Nanobody substitutions against a TfoX N-terminal domain protein

The binder covered a mostly helical surface of a TfoX N-terminal domain-containing protein from Alphaproteobacteria, where serines and hydrophobic side chains lay between loops and acidic residues. Every gain, loss or lack of change described here is a computational estimate, and the structures too were computed rather than measured.

Target sequence: MAYDEEVAERMRDGLTGLPDVREVKMMGGLCFLLSGNMIGGVFNERAGRERAGVPLFMFRVGKDNVTEALAVPNVSHMINGQRRMNGFVQIAAEECPDAVLTDLLSLSVSFVGALPPKSKA

Starting nanobody: EVQLVESGGGLVQPGGSLRLSCAASGFDFEYSFMSWVRQAPGKGLEWVATINPFGNRQYYVDSVKGRFTISRDNAKKSLYLQMNSLRAEDTAVYYCARHSTPGRRYRNPNDIAHRGQGTLVTVSS

Predicted complex (target, then binder):
């Protein structure tokens, strides 16, 4: 249950001006919700992985947008345990310039923003 | 219901300028990539420009780069196209468009979920 607060601030800043964004601690990190649907989050790479402890951005871009997101340098599929999370991508925060962060957030916001709102938990 | 209403078209001399506007309603405009597409007389649709939801990333077809500027005002739910240094080949009906699939790589005007009625721009002496 750890995430880098400065990296979280980068994602928070990238979402400035969007209505109805909430932050929730879950999945071992900090998740950002748009009208109750997860758009992304900040996590540290799990222990036992090659880059353990490295702060990561995660984005829910949707299955139709994964190929576009993966074309961005250093972007990879999100893996949870041994399972690939369909429609999710990740990138190490240190390898994510602000322009790339904006591009990935734009994909996730436009995908998630088209989903029906969820009840707040 | 989704509504997109374009305005600001007209007759202008070569080298002139026009500013197009689009009023949007019936969807969460602030979450959407928005585009301008155009159709010249007797031609198919051509993608012109796209802007991201935040308004800070813009993409243009090469023929309008440096002459056209796409912008948005999310508080007013409005999309704009500033057209400078207009040429005869810019003559077309211009449409404000919401894409079916988000992403800056989408330059296919046939992948449009919604568009307005259009506004005619005529560049002629």
């Amino acid at each position: 249950m750890a995430y880098d607060e400065e990296v979280a601030e980068r994602m928070r800043d990238g979402l400035t001006g969007l209505p109805d964004v909430r932050e929730v601690k879950m999945m071992g990190g900090l998740c950002f919700l748009l009208s109750g649907n997860m758009i992304g989050g900040v996590f540290n790479e799990r222990a036992g992985r090659e880059r353990a402890g490295v702060p990561l951005f995660m984005f829910r871009v949707g299955k139709d947008n994964v190929t576009e997101a993966l074309a961005v340098p250093n972007v990879s599929h999100m893996i949870n345990g041994q399972r690939r999370m369909n429609g999710f991508v990740q990138i190490a925060a240190e390898e994510c310039p602000d322009a790339v962060l904006t591009d990935l957030l734009s994909l996730s916001v436009s995908f998630v923003g088209a989903l029906p709102p969820k009840s707040k938990a | 219901e989704v509504q997109l209403v374009e305005s600001g078209g007209g007759l202008v001399q070569p080298g002139g300028s026009l500013r197009l506007s689009c009023a949007a309603s019936g969807f969460d405009f602030e979450y959407s990539f928005m585009s301008w597409v155009r159709q010249a007389p007797g031609k198919g649709l051509e993608w012109v420009a796209t802007i991201n939801p935040f308004g800070n990333r813009q993409y243009y077809v090469d023929s309008v780069k440096g002459r056209f500027t796409i912008s948005r005002d999310n508080a007013k739910k409005s999309l704009y196209l500033q057209m400078n240094s207009l040429r005869a080949e810019d003559t077309a009906v211009y449409y404000c468009a919401r894409h079916s699939t988000p992403g800056r790589r989408y330059r296919n005007p046939n992948d449009i979920a919604h568009r307005g009625q259009g506004t005619l721009v005529t560049v002629s002496s």

Numbering is sequential along each chain, not by an antibody scheme. Initially, the binder's Tyr31 in CDR1 lay among target Leu18, Pro19, Leu34, Val109 and Gly113. CDR2 gathered around target Ser106, and CDR3 reached target Ser110 and Glu68.

1. S100G and P102N, both in CDR3, were together predicted to boost binding. Binder position 100 had no steady contact before or after, while position 102 left target Ser110 to graze Asp64 and Asn65. The backbone of binder Thr101 gained a hydrogen bond to target Asn65, perhaps because the loop became more flexible. Both substitutions were kept.

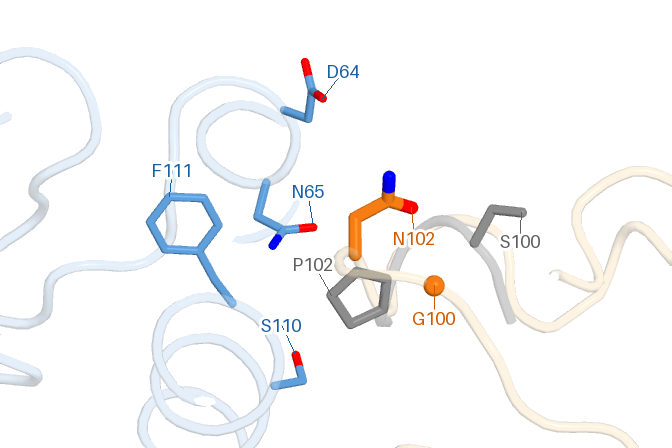
P102N and S100G are shown with target Asp64, Asn65, Ser110 and Phe111, with old side chains gray, new ones orange and target residues blue. Here and below, any dashes link polar atoms that lie close in one sampled model; the text counts only contacts that most of the models share.

2. With N52L in CDR2 and N102S in CDR3, computed binding went down sharply. Binder Asn52 had hydrogen-bonded to target Ser106, which a leucine side chain cannot do. That may explain the drop, but the variant could not be placed reliably, and neither substitution was tested alone.

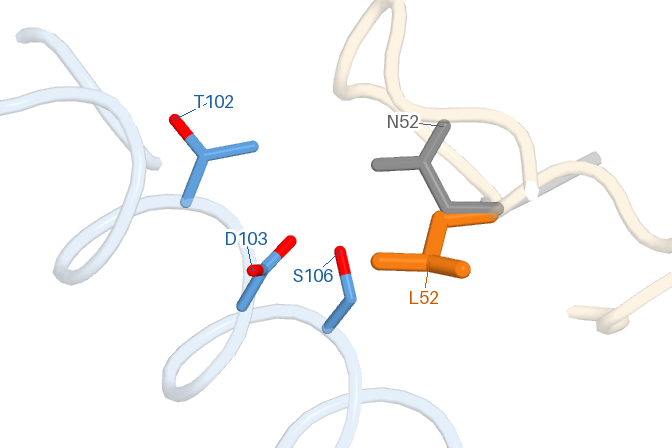
N52L is shown with target Thr102, Asp103 and Ser106.

3. R104S in CDR3 left predicted binding about the same. The binder's arginine had rested against target Glu68, and serine hydrogen-bonded to it instead, apparently an even trade. The running best kept Arg104.

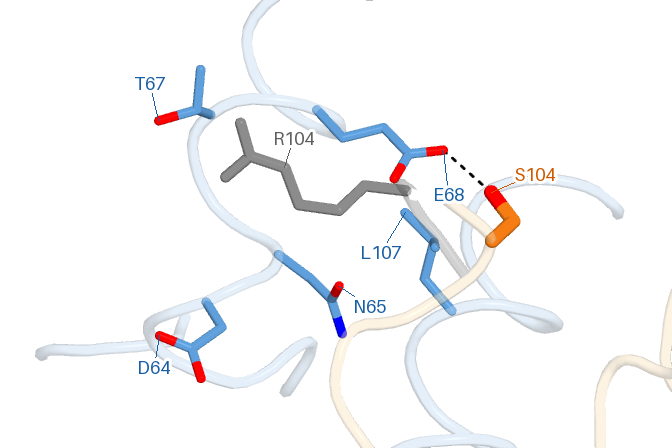
R104S is shown with target Asp64, Asn65, Thr67, Glu68 and Leu107.

4. The CDR1 variant D28T was predicted to bind more tightly. Aspartate had only brushed target Gly113, whereas threonine settled against Pro19, whose nonpolar ring plausibly suited its methyl group. Binder Tyr31 gained a hydrogen bond to target Ser35, and binder Phe54 reached target Leu18 and Thr102, although binder Arg104 lost its packing against Glu68. Thr28 was carried forward.

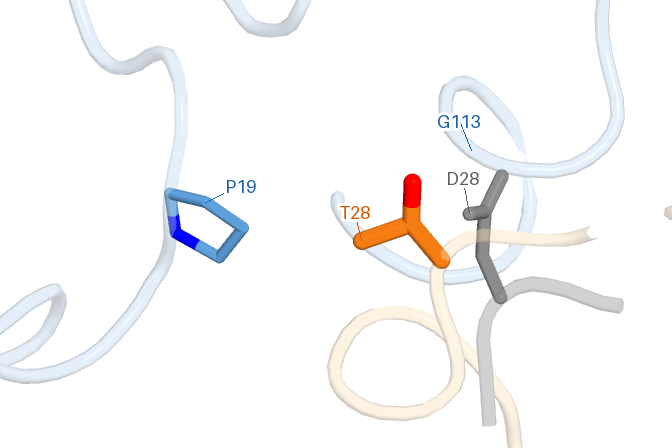
D28T is shown with target Pro19 and Gly113.

5. P53H in CDR2 gave a far poorer predicted binder. Proline had sat against target Ser106, and the bulkier histidine may not have fitted beside that helix, though no dependable model of the complex emerged to show this.

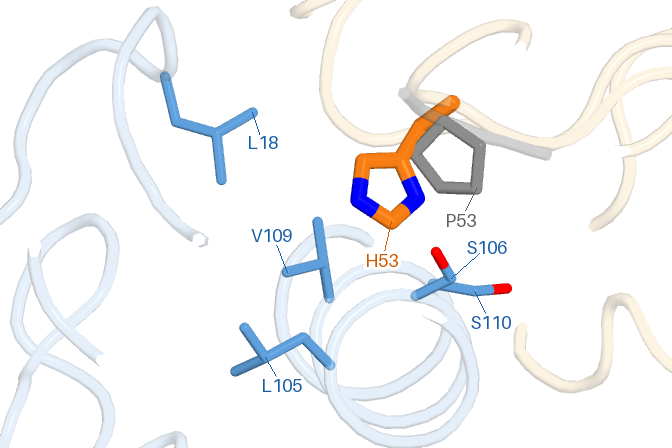
P53H is shown with target Leu18, Leu105, Ser106, Val109 and Ser110.

6. Y31N with G100L was predicted to diminish binding greatly, leaving the binder's placement uncertain. Asparagine probably could not replace the broad hydrophobic contact of binder Tyr31 or its hydrogen bonds to target Ser35 and the Pro19 backbone. Leucine might also have crowded target Ser110 and Ala114, which binder Gly100 had skimmed.

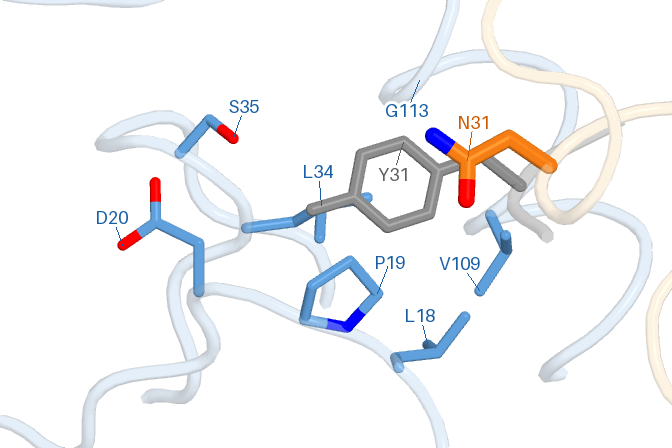
Y31N is shown with target Leu18, Pro19, Leu34, Ser35, Val109 and Gly113.

7. The P53V variant was predicted to bind worse. Valine extended proline's contact with target Ser106 to Val109 and Ser110 and formed a backbone hydrogen bond to Ser106. In CDR3, however, binder Arg105 lost hydrogen bonds to target Asn65 and the Asp64 backbone, which may have outweighed the local gains.

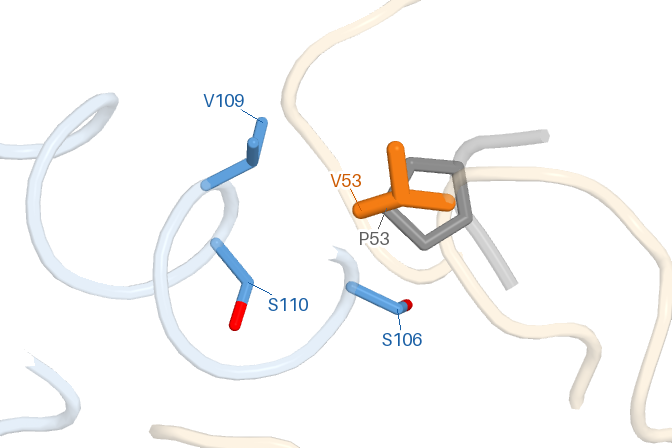
P53V is shown with target Ser106, Val109 and Ser110.

8. After R57S in CDR2 and G103A in CDR3, computed binding went down. Serine could not sustain the salt bridge from binder Arg57 to target Asp103, while alanine, like glycine, made only glancing contacts. Binder Arg105 again lost both hydrogen bonds, so the salt bridge was just one possible cause.

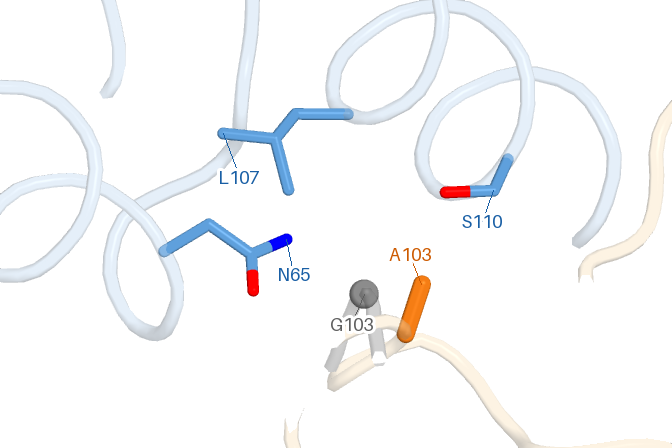
G103A is shown with target Asn65, Leu107 and Ser110.

9. Pairing G103A with Y106R in CDR3 produced a poorer predicted binder. The alanine backbone hydrogen-bonded to target Asn65, but the arginine, replacing a tyrosine with no steady contact, scarcely reached target Glu68 and Leu107. The binder lost Arg104's salt bridge to Glu68 and hydrogen bonds from Tyr31 and Arg105, possibly because another positive charge unsettled the loop.

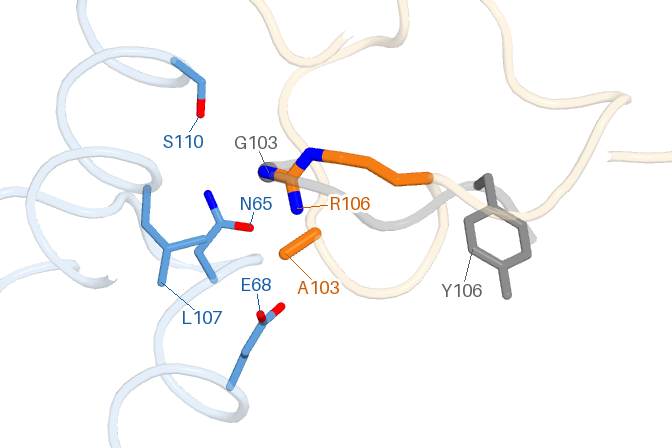
G103A and Y106R are shown with target Asn65, Glu68, Leu107 and Ser110.

10. With Y106R alone, the nanobody was predicted to bind more weakly. The new arginine formed a salt bridge with target Glu68, but binder Arg105 lost its hydrogen bonds to target Asp64 and Asn65. Three consecutive arginines may have competed for one acidic patch.

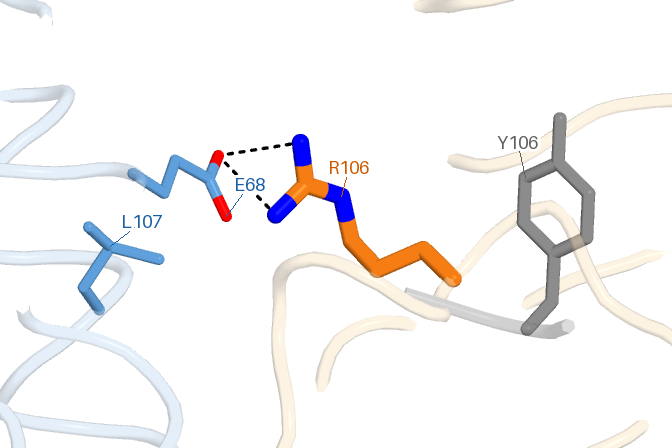
Y106R is shown with target Glu68 and Leu107.

11. G103A with R104S was predicted to boost binding. Binder position 104 exchanged its salt bridge to target Glu68 for hydrogen bonds to Asn65 and the Asp64 backbone. Binder Arg105 switched from hydrogen bonding to a salt bridge with Asp64, and binder Phe33 reached target Leu107. Alanine itself touched little, but since R104S had been neutral in an earlier background, it may have helped position the serine. This variant became the running best.

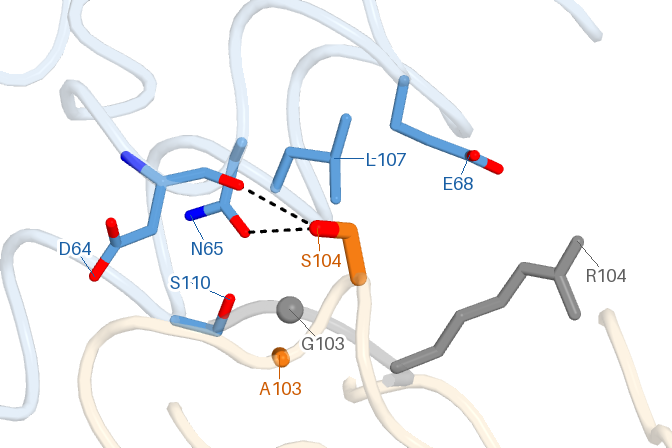
R104S and G103A are shown with target Asp64, Asn65, Glu68, Leu107 and Ser110.

12. S104E sent computed binding down steeply. Glutamate hydrogen-bonded to the backbone of target Glu68 but brought the two negative side chains close together. Repulsion probably compounded the loss of serine's hydrogen bonds and of binder Arg105's salt bridge.

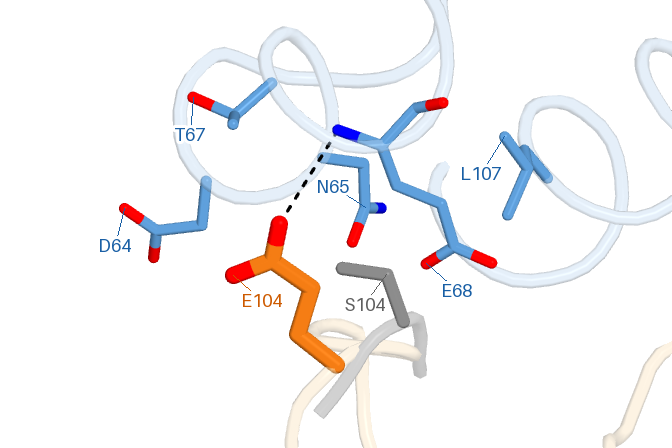
S104E is shown with target Asp64, Asn65, Thr67, Glu68 and Leu107.

13. The variant carrying Y106R and N108D was predicted to bind worse. Binder Arg106 paired with target Glu68, while position 108 in CDR3 still had no steady contact. Binder Ser104 lost hydrogen bonds to target Asp64 and Asn65, and binder Phe33 left target Leu107, which together may have cost more than the salt bridge supplied.

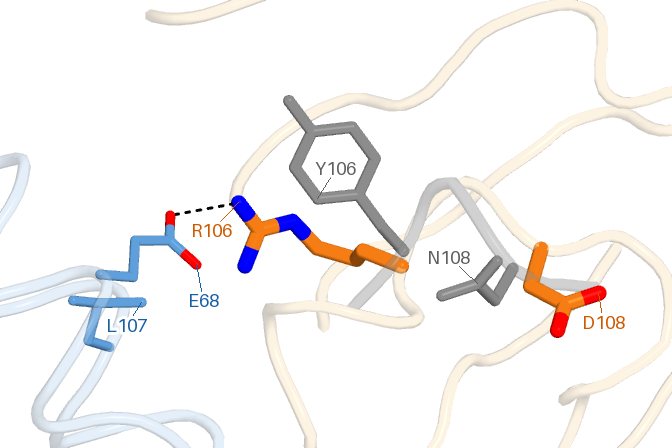
Y106R and N108D are shown with target Glu68 and Leu107.

14. G100S and S104N together made a much poorer predicted binder. Binder position 100 lost its light touch on target Ser110 and Ala114, and the longer asparagine engaged target Glu68 but no longer Asp64 or Asn65. The binder also lost Arg105's salt bridge and Phe33's contact with target Leu107. Either enlargement could have displaced the loop.

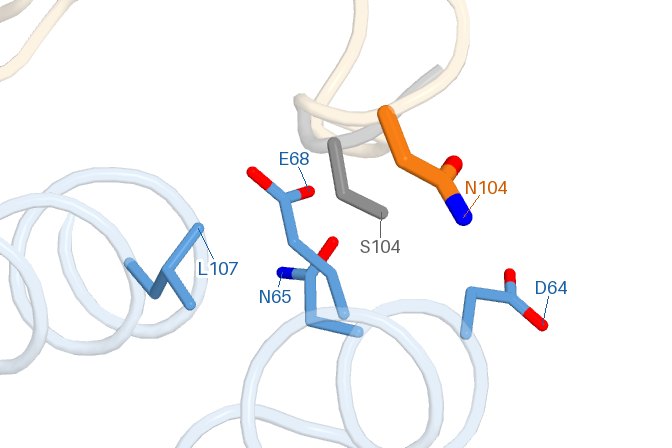
S104N is shown with target Asp64, Asn65, Glu68 and Leu107.

15. With T28N and F33Y in CDR1, the nanobody was predicted to bind far more weakly. Asparagine left target Pro19 and merely brushed Gly113, as aspartate had. Tyrosine kept phenylalanine's contacts with target Ser106, Leu107 and Ser110, but binder Tyr31 and Ser104 lost hydrogen bonds, suggesting a wider shift that either substitution could have caused.

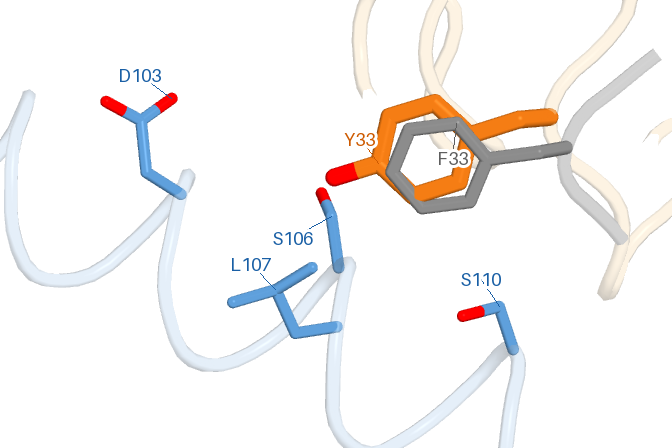
F33Y is shown with target Asp103, Ser106, Leu107 and Ser110.

16. When P53V and Y106R were combined, computed binding went up. Valine again spanned target Ser106, Val109 and Ser110, binder Asn56 hydrogen-bonded to target Asp103, and the arginine formed a salt bridge with target Glu68. Binder Ser104 traded its hydrogen bond to Asp64 for one to Glu68. Each substitution had been unfavorable alone in the Arg104 background, so perhaps Ser104's hold on target Asn65 now let the loop accommodate the pair. Both were kept.

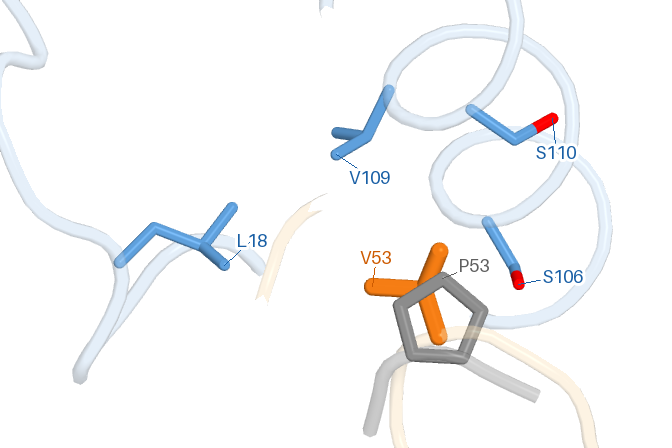
P53V is shown with target Leu18, Ser106, Val109 and Ser110.

This last variant was the best overall and was predicted to bind far better than the starting nanobody, with a confidently modelled interface. It carried D28T, P53V, S100G, P102N, G103A, R104S and Y106R.

Final nanobody: EVQLVESGGGLVQPGGSLRLSCAASGFTFEYSFMSWVRQAPGKGLEWVATINVFGNRQYYVDSVKGRFTISRDNAKKSLYLQMNSLRAEDTAVYYCARHGTNASRRRNPNDIAHRGQGTLVTVSS

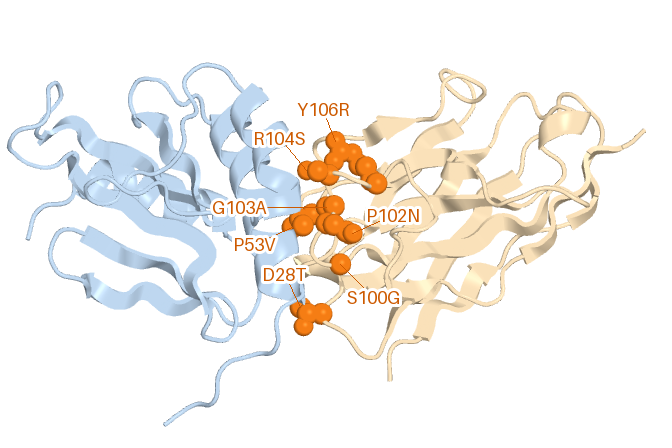
The whole final complex is shown with the target pale blue, the binder pale orange and side chains that differ from the start as orange spheres.

The predictions favored nonpolar contact over the target's Pro19 loop and Ser106 helix, supplied by binder Thr28 and the aromatic Tyr31, Phe33 and Phe54. Alongside these, they favored keeping a hydrogen-bonding side chain at binder position 52 for target Ser106 and a positive one at 57 for target Asp103. Toward target Asp64, Asn65 and Glu68, they favored a CDR3 with small residues at 100, 103 and 104, with Ser104 providing hydrogen bonds. Binder Val53 and Arg106 helped only as a pair, tested once that loop was in place.

The predictions argued against histidine at binder position 53 and glutamate at 104. Less certainly, because the substitutions came in pairs, they also disfavored enlarging Gly100 or replacing Tyr31, Phe33, Asn52 or Arg57. A new contact was often not enough when CDR3 lost hydrogen bonds to the target in exchange.